The target was a bacterial WYL domain-containing protein, possibly a single domain of it: MPFDEKLKFLQQAIEGKKKLEIVYLKTSDEKSKRVIEPFYLGELDYQGKNFFGLEAYCFKRKEMRHFRVDRILEMKEVQ

The starting binder was this nanobody: QVQLQESGGGSVQAGGSLTLSCAASGYSIKYRVMGWFRQAPGKENEGVAAITALLDRTTYADSVKGRFTISRDNAKDTVYLRMNSLKPEDTAIYYCASGSIGRRPFGGFKYWGQGTQVTVSS

Predicted structure:
Amino acid sequence: MPFDEKLKFLQQAIEGKKKLEIVYLKTSDEKSKRVIEPFYLGELDYQGKNFFGLEAYCFKRKEMRHFRVDRILEMKEVQ
Amino acid sequence: QVQLQESGGGSVQAGGSLTLSCAASGYSIKYRVMGWFRQAPGKENEGVAAITALLDRTTYADSVKGRFTISRDNAKDTVYLRMNSLKPEDTAIYYCASGSIGRRPFGGFKYWGQGTQVTVSS
Repeated sequence: MPFDEKLKFLQQAIEGKKKLEIVYLKTSDEKSKRVIEPFYLGELDYQGKNFFGLEAYCFKRKEMRHFRVDRILEMKEVQ
Repeated sequence: QVQLQESGGGSVQAGGSLTLSCAASGYSIKYRVMGWFRQAPGKENEGVAAITALLDRTTYADSVKGRFTISRDNAKDTVYLRMNSLKPEDTAIYYCASGSIGRRPFGGFKYWGQGTQVTVSS
């Protein structure tokens, strides 16, 4: 999925208060499937580094997490 | 270094029109929510209009709906506020701002301009 199409999909999910199932590529290069609720999409600062990313509640970890958009391999709406 | 520079403010009689411009430098506005805020004397800063990235969804304060139009030109990194049918209560300092996509249309704005004065006389 092209970067701009990912952003449009994520924007629609934020606006619609949707939950997404994503396939995420972890820093270990291991794929992980999880359900998230996205809240914020844009420039994020983590440990002194800026990146363009997604802030979302992760139902697997039961906490708010930051996700790099370029590591989101697949997305689909759930519910 | 992100900088937002407003222009186009001034004095106008009630019923008149003005168009504000906001030029961004130091980054592209293509992936950013852009917005206009205003602060009248003795009042809190209020959101006036916002436009999202990519899908270009717009949000307006109720007090300006039908009179004001926000638009963007990503090629020029510029956002506009066309203000028609101006009223004395529109008198304020108008601020351009840049933010990210979120659930609150006027929340999450990180970068701000210095403001431009709009004065509407009766």

The site paired a helical stretch of the target, F3 to E15, with strands carrying E37 to L44, F52 and E55. Binder CDR1 and CDR2 lay mainly along the helical part, while CDR3 reached the strands. Numbering is sequential along each chain, not by an antibody scheme. Nothing was measured at the bench; structures and outcomes alike were computed.

## Step 1: Y31E+T52L

We begin with Y31E+T52L and its predicted consequence for binding: a large loss. Binder Y31 had rested against target F3, D4, L7 and F52, and binder T52 had hydrogen-bonded to target Q11. Afterwards the nanobody could not be placed reliably, and neither edit could be singled out.

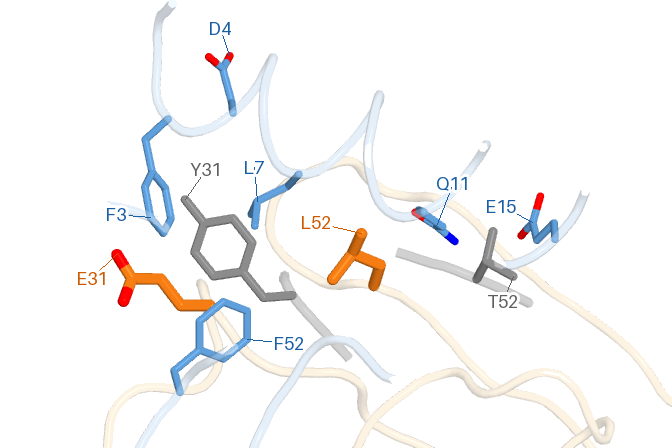
Y31E+T52L near target F3, D4, L7, Q11 and F52, with old side chains gray, new ones orange and target residues blue. Throughout, dashed lines are the polar contacts of just the one model drawn; the text goes by what most predictions agree on, which may be fewer bonds.

## Step 2: L54I+G102S

Through L54I+G102S, predicted affinity fell. Isoleucine kept leucine's contacts with target L7 and K8, and serine only grazed the target. Elsewhere, binder K30 lost its salt bridge to target D4, which may have contributed.

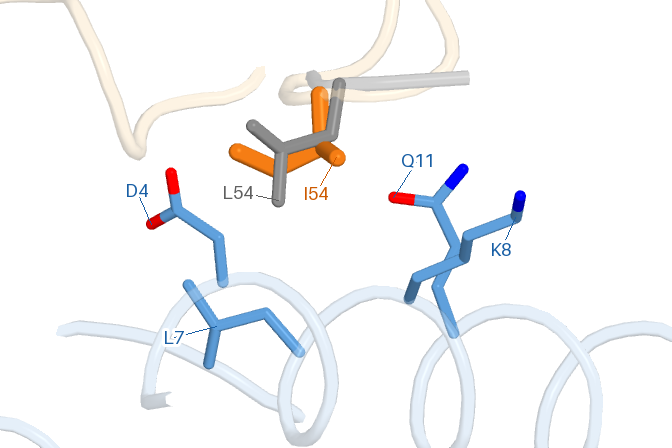
L54I beside target D4, L7, K8 and Q11.

## Step 3: Y31W+S100D

Modelled affinity after Y31W+S100D stood about level with the running best. Tryptophan kept tyrosine's packing but not its hydrogen bond to target D4. Aspartate hydrogen-bonded to target Y40 and the E43 backbone, yet sat near E43's like charge. Gains and costs may have cancelled, and the pair was dropped.

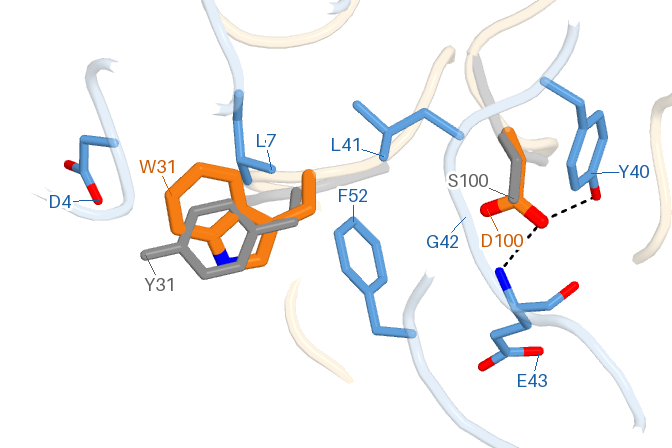
Y31W+S100D among target D4, L7, Y40, E43 and F52.

## Step 4: L55S

Next came L55S, and its computed effect on binding: no real difference. Leucine's packing against target K8, Q11 and Q12 gave way to a hydrogen bond with Q11, while binder T52 lost its own bond to that residue. The trade looked even, and leucine stayed.

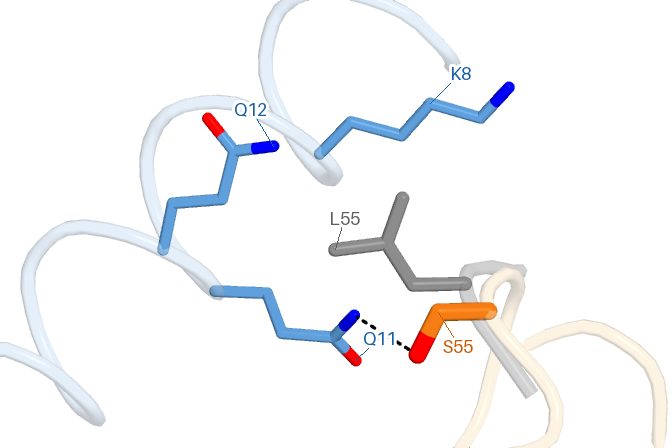
L55S beside target K8, Q11 and Q12.

## Step 5: V33T

The binder was modified by V33T, and expected affinity held steady. Neither side chain made lasting contact with the target, which probably explains the indifference. Valine was retained.

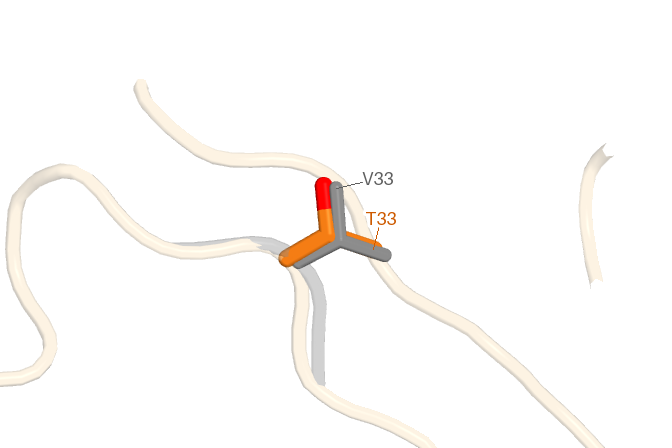
V33T, with no target residue near enough to draw.

## Step 6: Y31V+Y111T

Predicted affinity after Y31V+Y111T lay far below the running best, with no dependable arrangement of the complex. Binder Y111 had only brushed target E43, so suspicion fell on losing the well-packed ring at binder position 31, although that edit was not isolated.

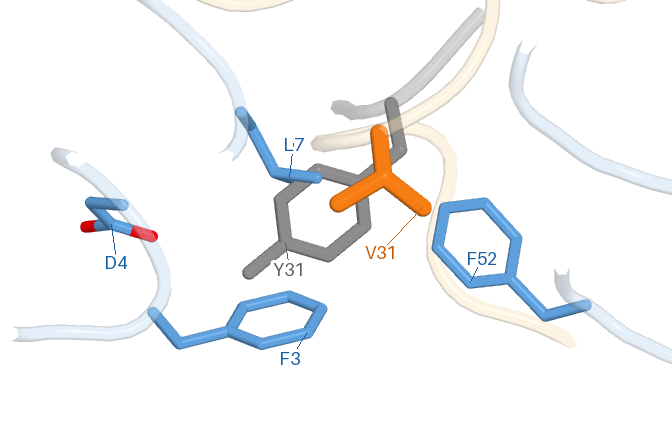
Y31V facing target F3, D4, L7 and F52.

## Step 7: G108N

For G108N, the modelled consequence for complex formation was a gain. This CDR3 glycine had made no steady contact, whereas asparagine lay against target Y40, plausibly extending the interface over that ring. The edit was carried forward.

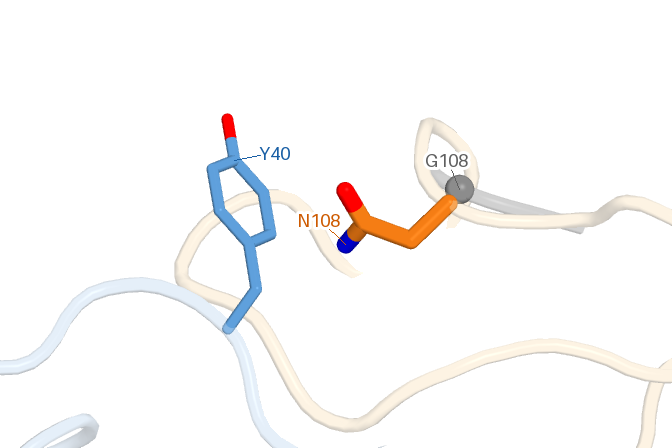
G108N beside target Y40.

## Step 8: G102E

With G102E, computed affinity dropped. Glycine had skimmed target I14, F39 and Y40, and glutamate settled against Y40. Neighbouring binder residues gained contacts too, while binder R57 stopped packing against target E15. These mixed changes did not explain the loss.

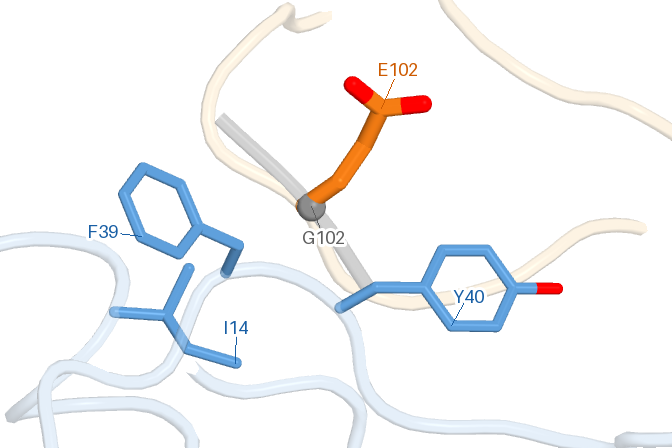
G102E near target I14, F39 and Y40.

## Step 9: S100R

Expected affinity after S100R stood above the running best. Serine had hydrogen-bonded to the backbone of target E43; arginine stretched across target Y40 and G42 and formed a salt bridge with E55. A long, positive side chain seemed to suit these acidic strands, and it joined G108N.

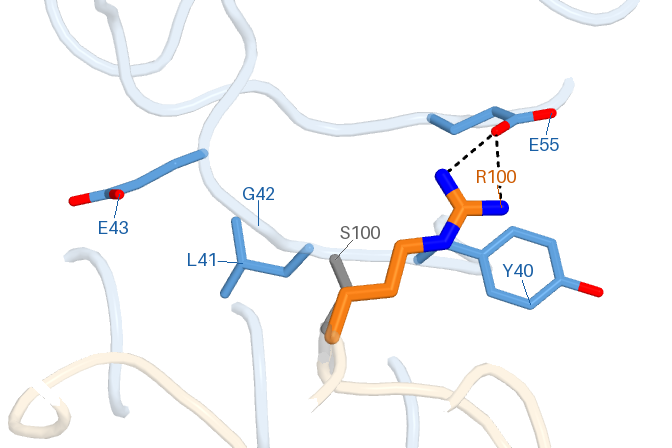
S100R among target Y40, G42, E43 and E55.

## Step 10: Y31F+L55T

Then came Y31F+L55T, and its predicted result for binding: a loss. Without the hydroxyl, binder residue 31 lost its hold on target D4. Threonine hydrogen-bonded to target Q11 but packed only against K8, and binder R57 no longer lay against target E15. Either edit could have been responsible.

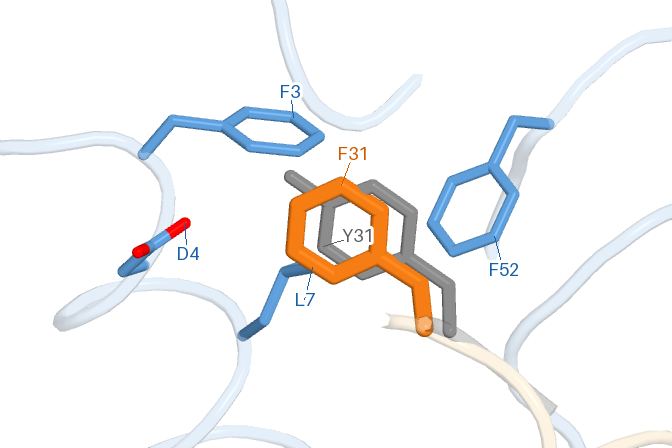
Y31F facing target F3, D4, L7 and F52.

## Step 11: L55P

Through L55P, modelled affinity fell sharply. Packing against target Q11 and Q12 disappeared, and binder L54 and R57 also lost contacts. Since serine had been tolerated here, proline's constrained backbone probably disturbed CDR2.

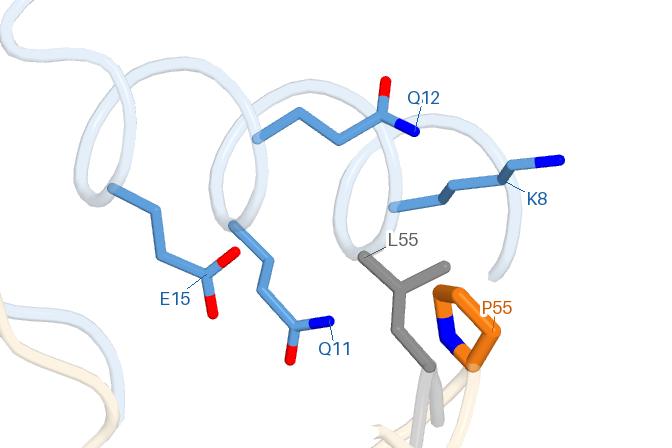
L55P beside target K8, Q11, Q12 and E15.

## Step 12: A53T+L54F

Computed affinity after A53T+L54F was below the running best. Binder residue 53 lost its backbone hydrogen bond to target Q11, and phenylalanine kept contact with target L7 but not K8. Binder K30 and Y31 both let go of target D4, suggesting that extra bulk in CDR2 had unsettled CDR1.

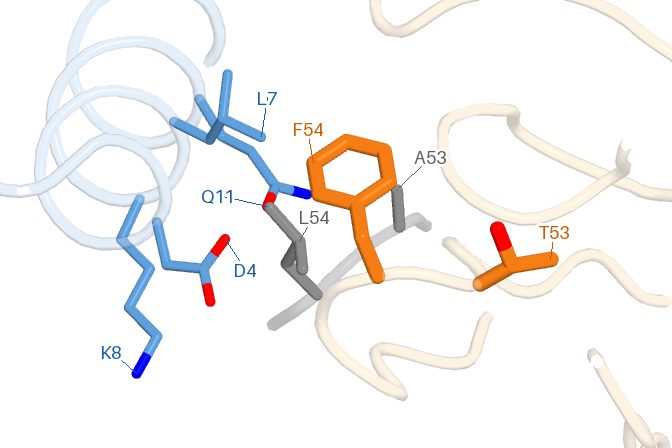
A53T+L54F near target D4, L7, K8 and Q11.

## Step 13: G102E+K110Q

For G102E+K110Q, the predicted consequence for binding was a gain. Glutamate again met target Y40, and glutamine hydrogen-bonded to the backbone of target E43, where lysine had made no steady contact. Binder N108 left target Y40, and binder R103 moved its hydrogen bond from the backbone of target P38 to that of I14.

It is tempting to credit K110Q, but G102E's earlier loss came before S100R was present, so the comparison was not clean. Both edits were kept.

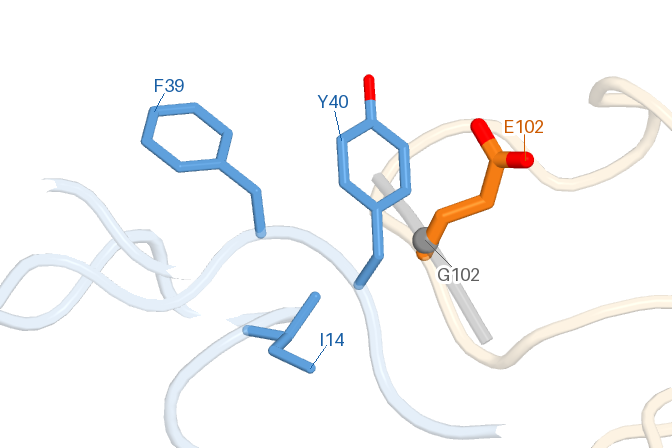
G102E beside target I14, F39 and Y40.

## Step 14: E102D

The binder was altered by E102D, and expected affinity fell. Aspartate still touched target Y40, but hydrogen bonds from binder A53 to target Q11 and from binder R103 to target I14 vanished. The shorter side chain may have shifted how the loops sat.

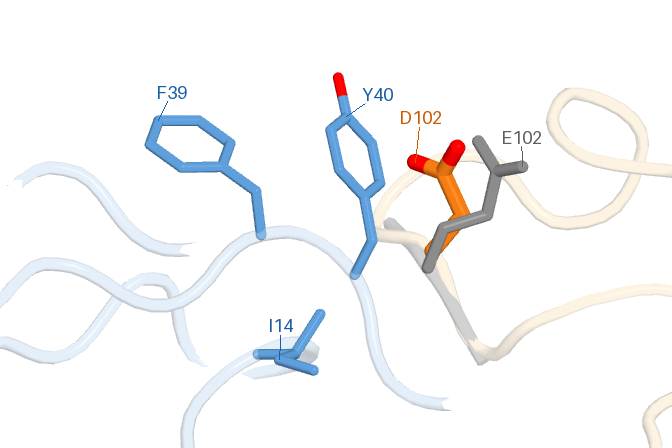
E102D near target I14, F39 and Y40.

## Step 15: R103N

Modelled affinity after R103N stood far below the running best. Arginine had spanned target I14, K17 and F39, hydrogen-bonded to the I14 backbone and formed a salt bridge with E37. Asparagine kept only the I14 packing, presumably lacking both reach and charge.

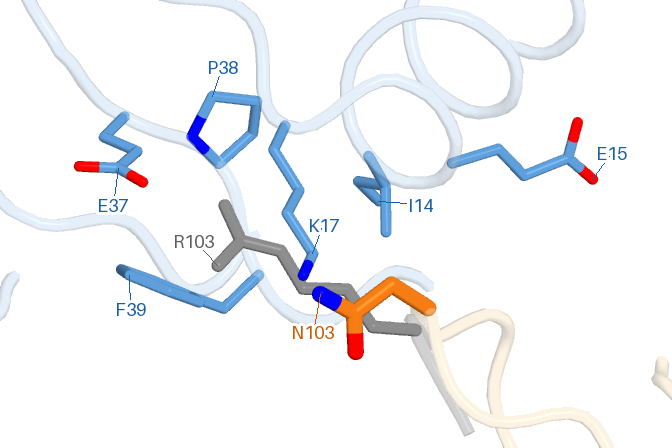
R103N among target I14, K17, E37 and F39.

## Step 16: T52F

T52F had a large predicted consequence for complex formation: a loss. Threonine's hydrogen bond to target Q11 was gone, and the ring scarcely met Q11 or E15. A bulky, nonpolar group seemed ill suited to this polar spot.

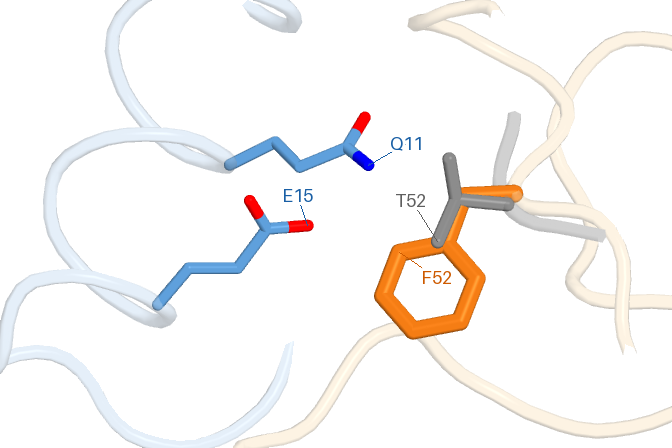
T52F beside target Q11 and E15.

## Step 17: R32F

Through R32F, computed affinity declined. Phenylalanine kept contact with target F52 and lay against E43, but could not replace arginine's salt bridge to E43. That charge pairing likely mattered, though binder Y31 also lost packing against target D4.

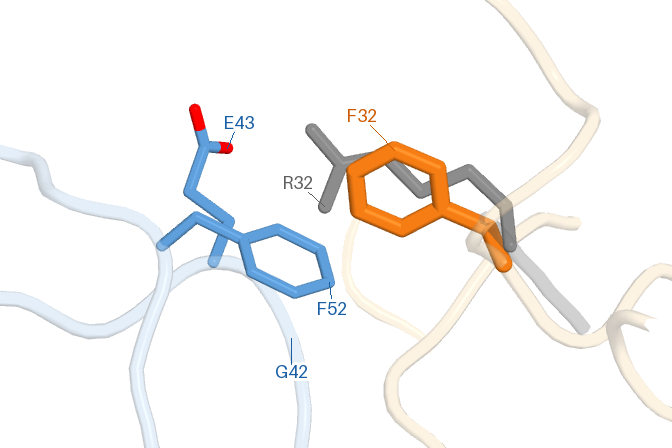
R32F near target G42, E43 and F52.

## Step 18: K30L+I101L

Predicted affinity after K30L+I101L was far below the running best. Binder residue 30 lost its salt bridge to target D4. Binder residue 101 kept its backbone bond to target L41, but its side chain exchanged L41 for I14. The two costs could not be separated.

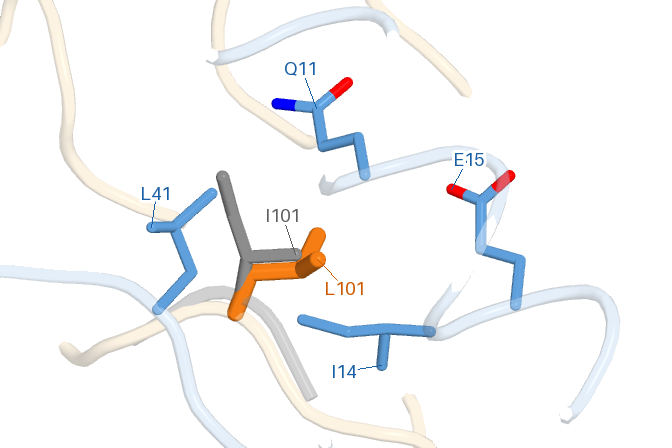
I101L among target Q11, I14, E15 and L41.

## The design and the site

The best design carried S100R+G102E+G108N+K110Q and was predicted to bind far better than the start, with a confidently modelled interface: QVQLQESGGGSVQAGGSLTLSCAASGYSIKYRVMGWFRQAPGKENEGVAAITALLDRTTYADSVKGRFTISRDNAKDTVYLRMNSLKPEDTAIYYCASGRIERRPFGNFQYWGQGTQVTVSS

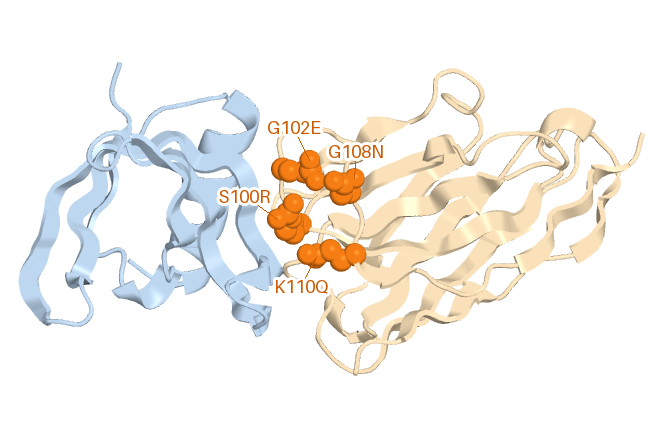
The whole final complex, with the target pale blue, the binder pale orange and side chains differing from the start as orange spheres.

So what did this target want? Along its helical stretch, the predictions favored binder Y31 against target F3, L7 and nearby F52, a small hydrogen-bonding T52 for target Q11, and positive K30 and R57 opposite target D4 and E15. Binder L54 and L55 supplied nonpolar packing, although serine could stand in at 55.

On the strands, they favored arginines facing acids: binder R32, R100 and R103 against target E43, E55 and E37, respectively. Binder I101 paired backbones with target L41, while binder E102 and Q110, favored together, reached target Y40 and E43. Binder N108 helped when introduced, though its contact did not persist.

The predictions argued against proline at binder position 55, bulk at 52, shortening E102, and giving up arginine at 32 or 103. On the weaker evidence of paired edits, they also discouraged removing the ring at 31, enlarging 53 and 54, or putting leucines at 30 and 101.